Mutating a nanobody against a DUF4913 protein

The target is a DUF4913 domain-containing protein from Microbacteriaceae, possibly a single domain of it: MSDYDDETPDEPEAETYYPNVYMWVEHWLLPHWKRDVTQSQWDPRWWEYTEVLSRFEALWRAWEFLRLEGPTGMAVFFRDYLDTAMPLITASDGPFWRVEKLARERTLPEQWKSELPPPEEMADLV

The starting nanobody, numbered sequentially along its chain as the target is: QVQLQESGGGLVQAGGSLRLSCAASGSTSSIKNWGWYRQAPGKQREFVAISGEDRNYYAGSVKGRFTISRDNAKNTVYLQMNSLEPEDTAVYYCNVNLLNIIYWGQGTQVTVSA

Computed backbone of the complex, before any changes:
Amino acid sequence: MSDYDDETPDEPEAETYYPNVYMWVEHWLLPHWKRDVTQSQWDPRWWEYTEVLSRFEALWRAWEFLRLEGPTGMAVFFRDYLDTAMPLITASDGPFWRVEKLARERTLPEQWKSELPPPEEMADLV
Amino acid sequence: QVQLQESGGGLVQAGGSLRLSCAASGSTSSIKNWGWYRQAPGKQREFVAISGEDRNYYAGSVKGRFTISRDNAKNTVYLQMNSLEPEDTAVYYCNVNLLNIIYWGQGTQVTVSA
């Protein structure tokens, strides 16, 4: 017997298609963001940038929700989330502003790629 | 626009192996990524493996035991499952994510007896 009023059965938690943000970025985001990468700031080790990781986590969660919201859900995702966020994240004065220093230590590809994060970061997220 | 057909499920003893197949038909020319998921009775569907363009990913519980592979000429993805354990018992689903739509197969039952 419970005195706490929740007359509705627990709704099923929304199932995520991608198990974590890293897989979503590699398998969905980057294939759907086809810009001239040389006109943007991008590091295939994007997960080393805490602001980028946080922002991509939020985008991933929005994608997981909106993909299930009928015929317009993905249109809302593009308009309100992806198209707004990606220009800011990849701007020359955005969170990737230090990428040129990192380029002196490793070759940066001319495509939107993601490297595999360390196993410990994958375990922390799923 | 895309139909997926799984096969290869069945009953196997612990320690055994099975190979699942999933063939795609229809508008398949844009398929870039394939997935395997599974759902045990009373549990939520969970990720097993994804085959991407650059590399494959595995759930921690199956890494080292399962191998995903693909044959693009046949529009088919495979899941080689070795060292099977009773907790691998589930309905296994293949899927593709194509043009903002996730297409799922009907599922194939895998039962691992002790």
């Amino acid at each position: 017997m419970s005195d706490y009023d929740d007359e509705t059965p627990d709704e099923p938690e929304a199932e995520t298609y991608y198990p974590n943000v890293y897989m979503w970025v590699e398998h969905w985001l980057l294939p759907h963001w086809k810009r001239d990468v040389t006109q943007s700031q991008w590091d295939p080790r994007w997960w080393e940038y805490t602001e980028v990781l946080s922002r991509f986590e939020a985008l991933w969660r929005a994608w997981e929700f909106l993909r299930l919201e009928g015929p317009t859900g993905m249109a809302v995702f593009f308009r309100d989330y992806l198209d707004t966020a990606m220009p800011l994240i990849t701007a020359s004065d955005g969170p990737f502003w230090r990428v040129e220093k990192l380029a002196r230590e490793r070759t940066l590809p001319e495509q939107w790629k993601s490297e595999l994060p360390p196993p410990e970061e994958m375990a922390d997220l799923v | 626009q895309v139909q997926l057909q799984e096969s290869g499920g069945g009953l196997v003893q612990a320690g055994g192996s099975l190979r699942l197949s999933c063939a795609a038909s229809g508008s398949t020319s844009s398929i870039k990524n394939w997935g395997w998921y599974r759902q045990a009775p009373g549990k939520q569907r969970e990720f097993v493996a994804i085959s991407g363009e650059d590399r494959n990913y595995y759930a921690g519980s199956v890494k080292g035991r399962f191998t995903i592979s693909r044959d693009n000429a046949k529009n088919t993805v495979y899941l080689q499952m070795n060292s099977l354990e009773p907790e691998d018992t589930a309905v296994y689903y293949c899927n593709v994510n194509l043009l903002n739509i996730i297409y799922w197969g009907q599922g194939t039952q895998v039962t691992v007896s002790a």

None of these binders has been made or tested, so every structure and every effect on binding is a prediction.

1. Problem: The template, meaning the best design so far, is at first the starting nanobody. What happens with N33W in CDR1 and N100F in CDR3? Solution: The variant is predicted to bind worse. In the template, Asn33 hydrogen-bonds to the backbone of target His27, and Asn100 rests against target Met74. With two aromatic rings in their place, no reliable binding arrangement emerges. The added bulk may be hard to accommodate, but we cannot say which mutation is responsible.

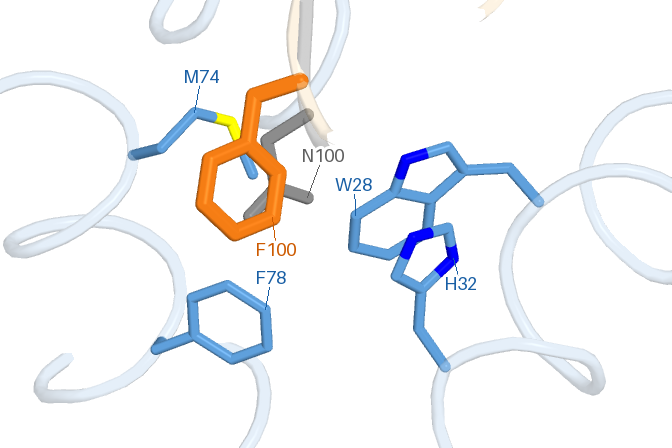
N100F, with the old side chain in gray, the new one in orange, and target Trp28, His32, Met74 and Phe78 in blue. Dashes in these pictures mark polar contacts in a single prediction; some don't hold up in repeat predictions, and the text doesn't count them.

2. Problem: How does the template respond to G52I in CDR2 together with I102L in CDR3? Solution: Predicted binding is far worse. The binder's Gly52 only grazes target His27, while its Ile102 lies against target Tyr17 and Arg67. The variant cannot be placed with confidence, so there are no new contacts to compare. Isoleucine may crowd a spot where glycine had no side chain, though the two effects are not separated.

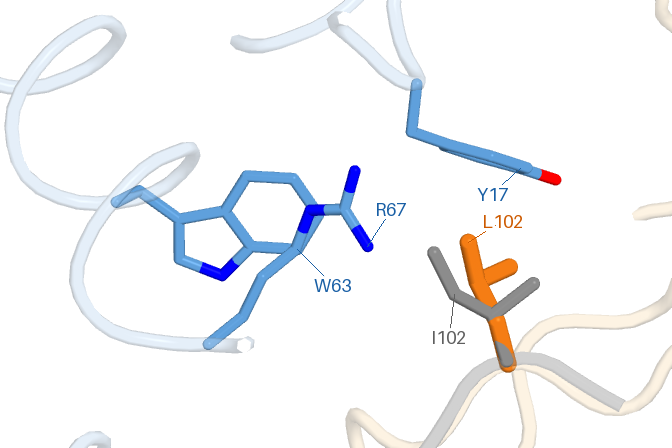
I102L near target Tyr17, Trp63 and Arg67, with the variant overlaid on the earlier design's pose.

3. Problem: What about G52P in CDR2, paired with N97Q in CDR3? Solution: This variant is predicted to bind far worse. The template's Asn97 hydrogen-bonds to target Tyr18, and glutamine holds the same amide one carbon farther out. Proline, meanwhile, restricts the backbone at binder position 52, beside target His27. Either could upset the fit, and the uncertain structure does not tell us which.

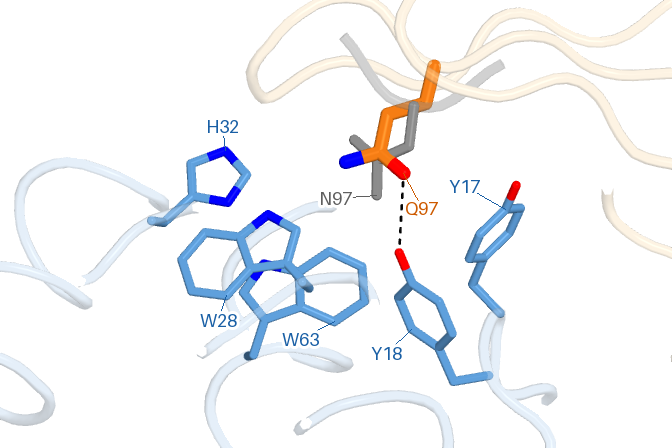
N97Q among target Tyr17, Tyr18, Trp28, His32 and Trp63.

4. Problem: What does N95K, in CDR3, do alone? Solution: It makes the predicted binding far worse. The binder's Asn95 both hydrogen-bonds to target Tyr17 and packs against it, whereas the lysine variant finds no dependable position on the target. A long, charged side chain probably fits poorly where a compact, neutral amide meets the tyrosine.

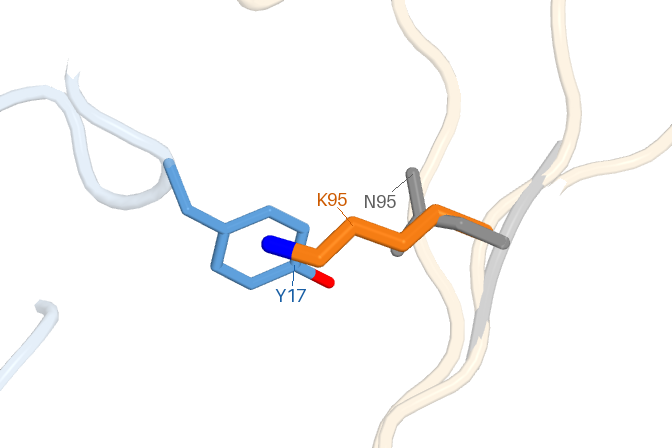
N95K beside target Tyr17, with the variant superimposed on the earlier design's pose.

5. Problem: How does the single CDR3 mutation N97Y fare? Solution: The variant is predicted to bind worse, and the starting sequence remains the template. The mutation removes the amide that hydrogen-bonds to target Tyr18, and the resulting complex is too uncertain to interpret. Tyrosine can form hydrogen bonds too, but its hydroxyl sits beyond a large ring, presumably too far out to do the same job.

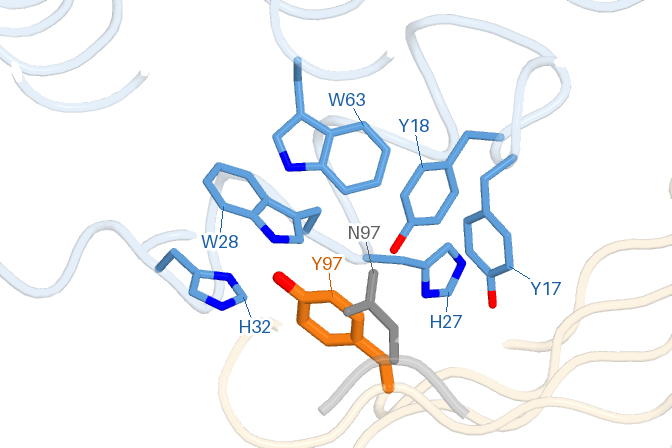
N97Y near target Tyr18, Trp28 and His32, with the variant placed on the earlier design's pose.

6. Problem: What follows from Y57T in CDR2? Solution: The variant is predicted to bind better and becomes the template. The binder's Tyr57 lay against target Met23, Glu26, His27, Leu116 and Met122, hydrogen-bonding to Glu26. Threonine keeps only Met23 and His27, and now hydrogen-bonds to His27. Elsewhere, binder Glu53 gains a salt bridge to target Lys34 and binder Asp54 packs against target Lys113, while binder Phe47 loses touch with target Met23. A short hydroxyl side chain may let the loop settle more favorably, even though it covers less surface itself.

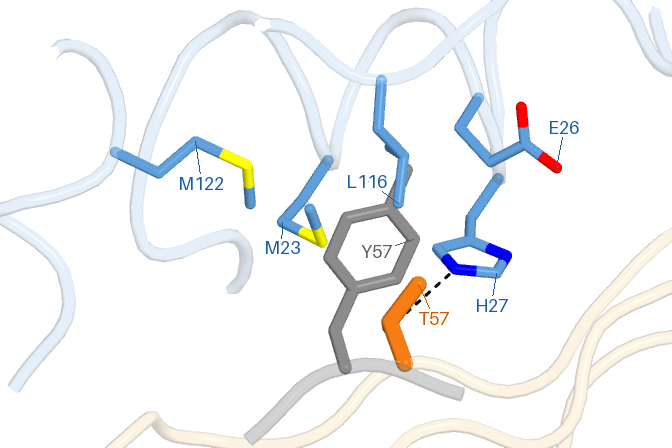
Y57T with target Met23, Glu26, His27, Leu116 and Met122.

7. Problem: With threonine in place, what do K32D in CDR1 and T57S in CDR2 do together? Solution: Predicted binding is better, and both mutations enter the template. The binder's Lys32 merely brushed target Pro31, whereas Asp32 packs against target His32 and hydrogen-bonds to it. Ser57 keeps the threonine's contacts. Binder Asn33 and Asn97 both pick up hydrogen bonds to target Tyr18, while binder Ile102 loses target Arg67. A carboxylate is a natural partner for histidine, but neither mutation is tried alone, so the credit belongs to the pair.

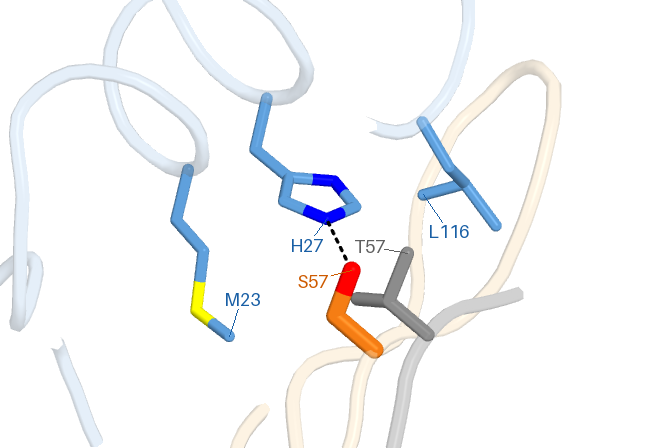
T57S beside target Met23, His27 and Leu116.

8. Problem: Does I50L, in CDR2, make a difference? Solution: The variant is predicted to bind about as well as the template, which stays unchanged. The binder's Ile50 packs against target Tyr18 and His27, and leucine retains both while also reaching Tyr17. The two isomers apparently offer these rings an equivalent hydrophobic surface.

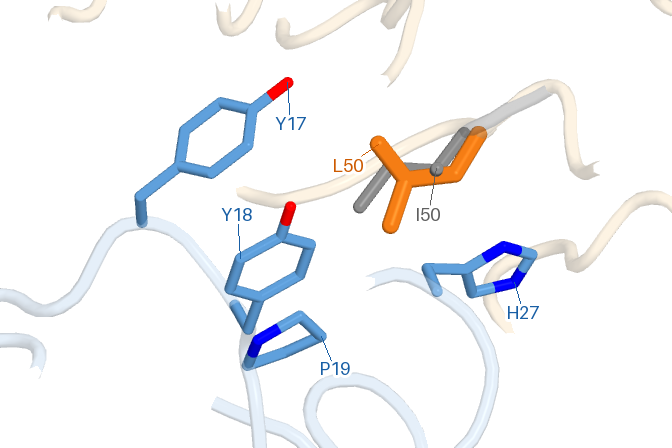
I50L among target Tyr17, Tyr18, Pro19 and His27.

9. Problem: What is the effect of D54Y in CDR2? Solution: Predicted binding is essentially unchanged, and the mutation is not kept. The binder's Asp54 forms a salt bridge with target Lys113 but also sits near the like charge of target Glu26. Tyrosine gives up both, lying instead against target Leu30 and Pro31 and hydrogen-bonding to Lys34. Binder Glu53 also comes to rest on target Pro31. The gains and losses seem to balance.

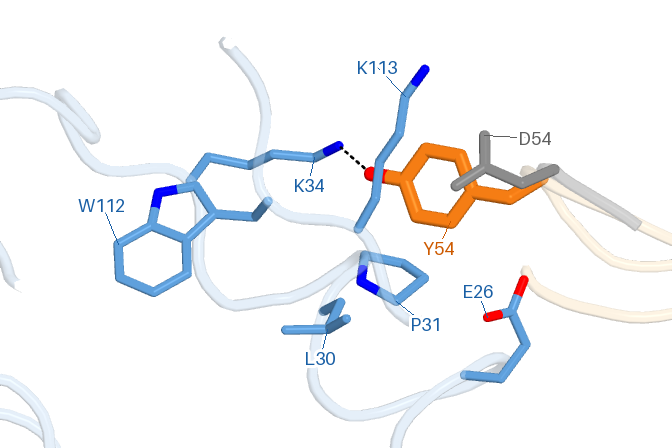
D54Y with target Glu26, Leu30, Pro31, Lys34 and Lys113.

10. Problem: And if E53G removes the neighboring CDR2 side chain? Solution: The variant is predicted to bind much as the template does, and is set aside. The salt bridge from binder Glu53 to target Lys34 disappears, and glycine makes no lasting contact, although binder Gly52 gains a backbone hydrogen bond to target His27. That bond may compensate, or the salt bridge may have been worth little.

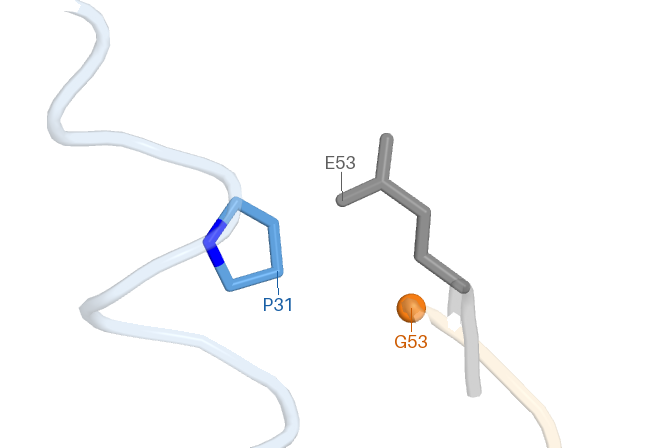
E53G near target Pro31, with the old binder overlaid on the new pose.

11. Problem: How does R55Q, also in CDR2, compare? Solution: There is no appreciable change in predicted binding, so the template keeps its arginine. Arg55 forms a salt bridge with target Glu26, packs against Glu26 and Leu116, and hydrogen-bonds to the backbone of target Ser114. Glutamine only packs against Glu26 and hydrogen-bonds to it. A neutral polar partner for this glutamate appears to suffice.

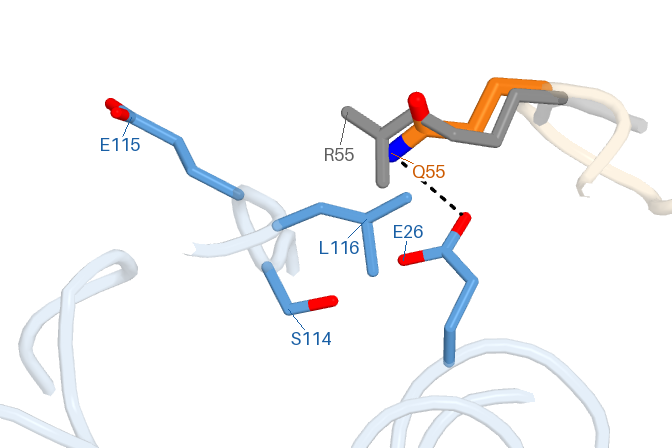
R55Q with target Glu26, Ser114, Glu115 and Leu116.

12. Problem: What comes of combining S51L in CDR2 with I102F in CDR3? Solution: The pair is predicted to bind worse. Binder Ser51 had no steady contact, and leucine only skims target His27. Phe102 keeps the isoleucine's contact with target Tyr17 and adds Trp63. However, binder Asp32 stops packing against target His32, and target Tyr18 loses its packing with binder Asn33 and its hydrogen bond with binder Asn97. One or both larger side chains may displace these polar residues.

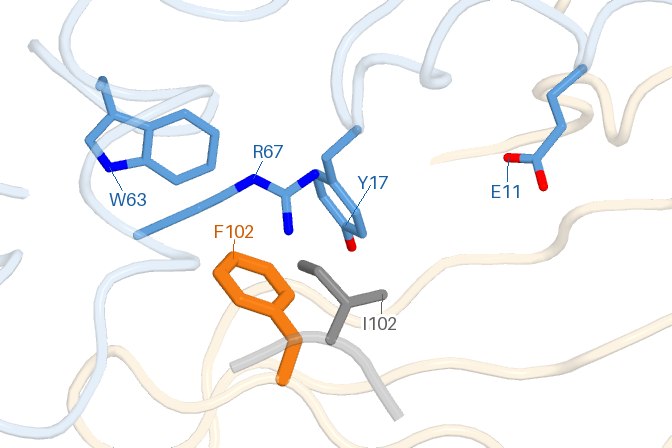
I102F near target Glu11, Tyr17, Trp63 and Arg67.

13. Problem: Where do N33S in CDR1 and R55F in CDR2 leave the design? Solution: They leave it predicted to bind worse. Binder Asn33 hydrogen-bonded to target Tyr18 and the His27 backbone, while the shorter serine hardly reaches target Tyr17 and Tyr18. Phe55 lies against target Glu26 with no polar bond, and binder Asp54 loses target Lys113. Since glutamine is tolerated at 55, the arginine's charge is unlikely to be the explanation, but either mutation could be responsible.

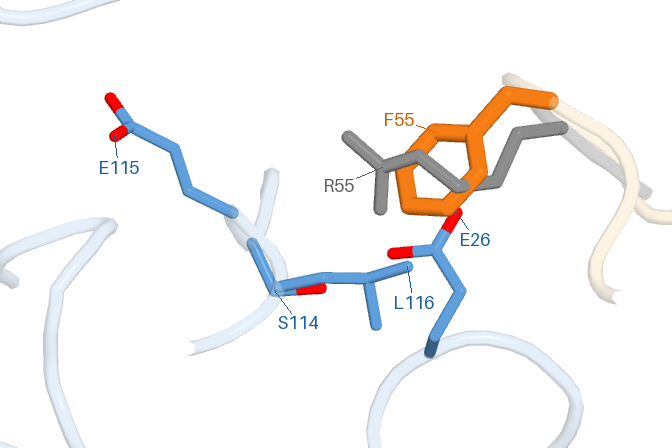
R55F beside target Glu26, Ser114, Glu115 and Leu116.

14. Problem: What does D54G do to CDR2? Solution: The variant and the template are predicted to bind about equally, and the template stands. Glycine makes no stable contact, shedding both the attraction to target Lys113 and the repulsion from target Glu26. These may roughly cancel. With aspartate, tyrosine and glycine all comparable, binder position 54 looks permissive.

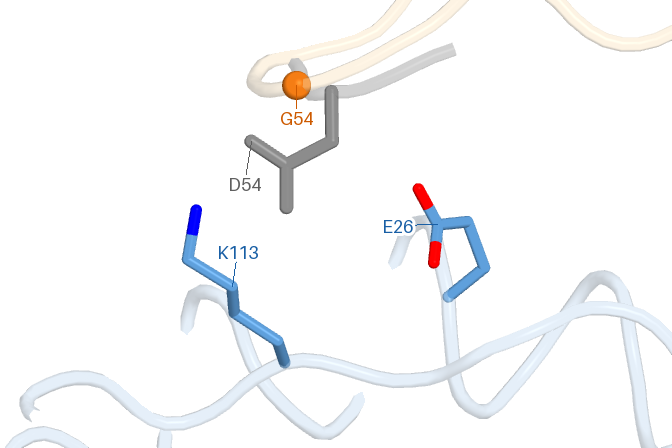
D54G with target Glu26 and Lys113.

15. Problem: How does S57V, in CDR2, turn out? Solution: Worse binding is predicted. Valine keeps the serine's contact with target Met23 but loses both the packing and the hydrogen bond with His27. Binder Glu53 also loses its salt bridge, despite new packing of binder Phe47 on target Leu125 and binder Asn97 on target Tyr17. Valine is nearly the shape of threonine, which was favorable here, so the missing hydroxyl is the likely cause.

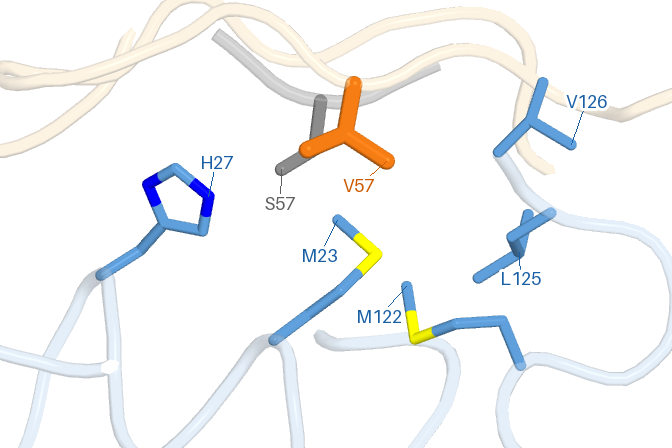
S57V among target Met23, His27, Met122, Leu125 and Val126.

16. Problem: What happens when N97P is introduced into CDR3? Solution: The variant is predicted to bind worse. Proline rests against target Tyr17 but cannot replace the asparagine's hydrogen bond to Tyr18. Binder Asn33 loses its own bond to that tyrosine, and binder Asp32 parts from target His32. Taken with N97Y, this suggests that a short amide at 97 helps hold a polar network shared with CDR1.

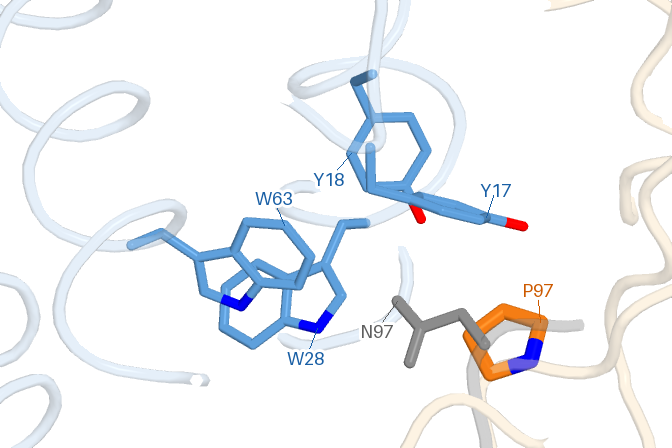
N97P with target Tyr17, Tyr18, Trp28 and Trp63.

17. Problem: What is the result of I50T in CDR2? Solution: Predicted binding gets worse. Binder Ile50 touches both Tyr18 and His27 of the target, whereas the smaller, more polar threonine reaches only His27. Leucine kept both contacts and held level, so this position seems to need a hydrophobic side chain large enough to span the two rings.

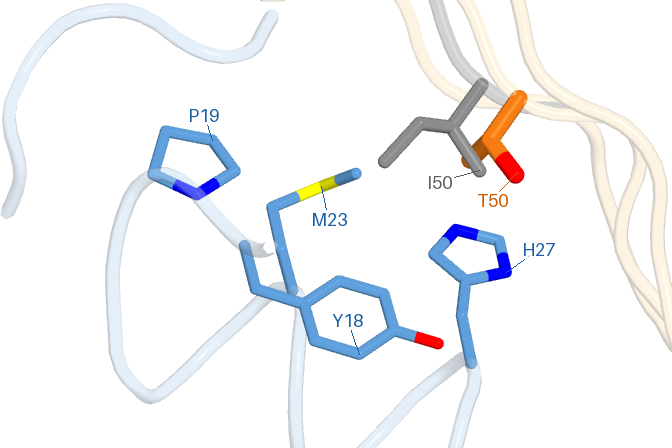
I50T among target Tyr18, Pro19, Met23 and His27.

18. Problem: How do G35S in CDR1 and Y58R in CDR2 act together? Solution: This variant is predicted to bind worse. Binder Gly35 and Tyr58 made only glancing contact, with target Tyr17 and Met23 respectively. Ser35 now hydrogen-bonds to Tyr17, and Arg58 packs against target Val126 and forms a backbone-to-backbone hydrogen bond with Asp124. Binder Asn97 also gains packing on target Tyr17. These added contacts do not explain the decline.

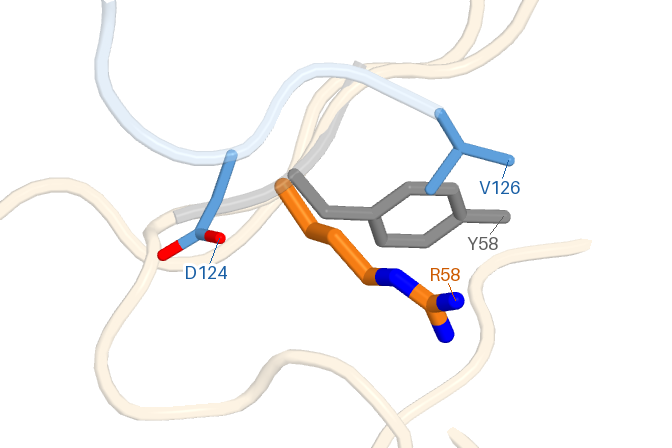
Y58R beside target Asp124 and Val126.

19. Problem: What does I102L, in CDR3, do without a second mutation? Solution: It is predicted to bind worse than the template. Leucine keeps the isoleucine's contact with target Tyr17 and adds Arg67, so the contacts give no clear reason. Isoleucine's branching next to the backbone may suit this stretch of the binder better, which would also fit the result with phenylalanine.

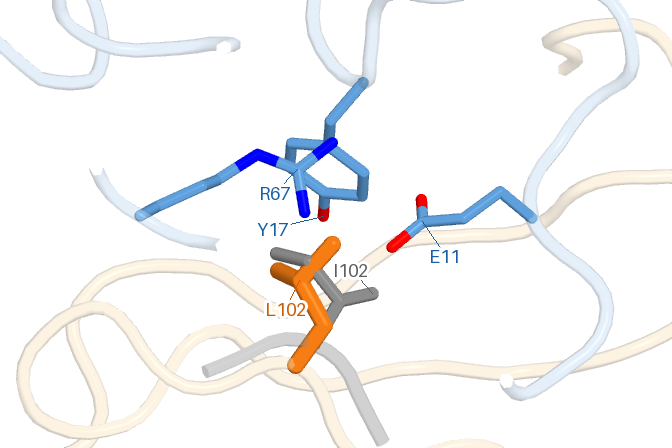
I102L near target Glu11, Tyr17 and Arg67.

The best design is variant 7, which differs from the start by K32D and Y57S. It is predicted to bind far better than the starting nanobody, with moderate confidence in the modelled interface.

Its sequence is: QVQLQESGGGLVQAGGSLRLSCAASGSTSSIDNWGWYRQAPGKQREFVAISGEDRNSYAGSVKGRFTISRDNAKNTVYLQMNSLEPEDTAVYYCNVNLLNIIYWGQGTQVTVSA

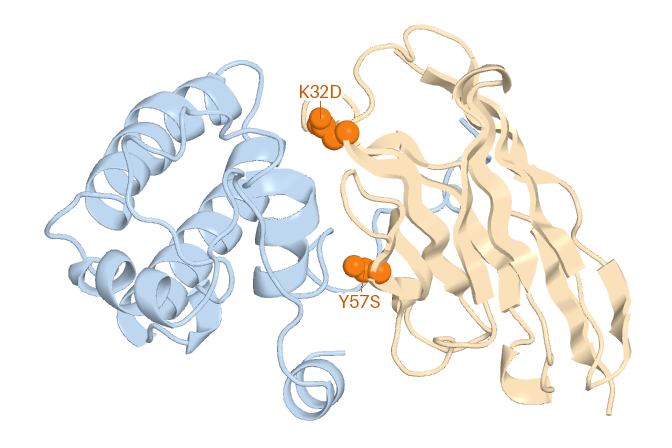
The final complex, with the target in pale blue, the binder in pale orange, and the side chains that differ from the start as orange spheres.

What does this target want from a binder? The predictions favor close, well-sized contacts around its Tyr17, Tyr18 and His27. Target Tyr17 is met by binder Tyr37, Asn95, Ile102 and Trp104, and target Tyr18 by the amides of binder Asn33 and Asn97. Binder position 50 is best filled by isoleucine or leucine, spanning target Tyr18 and His27, and position 57 by serine or threonine, hydrogen-bonding to His27. Binder Asp32 pairs with target His32, although its benefit is seen only alongside Ser57. Binder Phe47 covers target Pro19 and Met23, and binder Asn100 meets target Trp28, Trp63 and Met74.

The charged binder positions 53 to 55 are more forgiving, since each can lose its salt bridge individually at little predicted cost. The predictions disfavor lysine at binder position 95, tyrosine or proline at 97, threonine at 50, tyrosine or valine at 57, and leucine at 102. Replacing binder Gly52 or Asn33 also calls for caution, though that evidence comes only from paired mutations. Throughout, preserving the fit around the target's two tyrosines and His27 appears to count for more than adding contacts.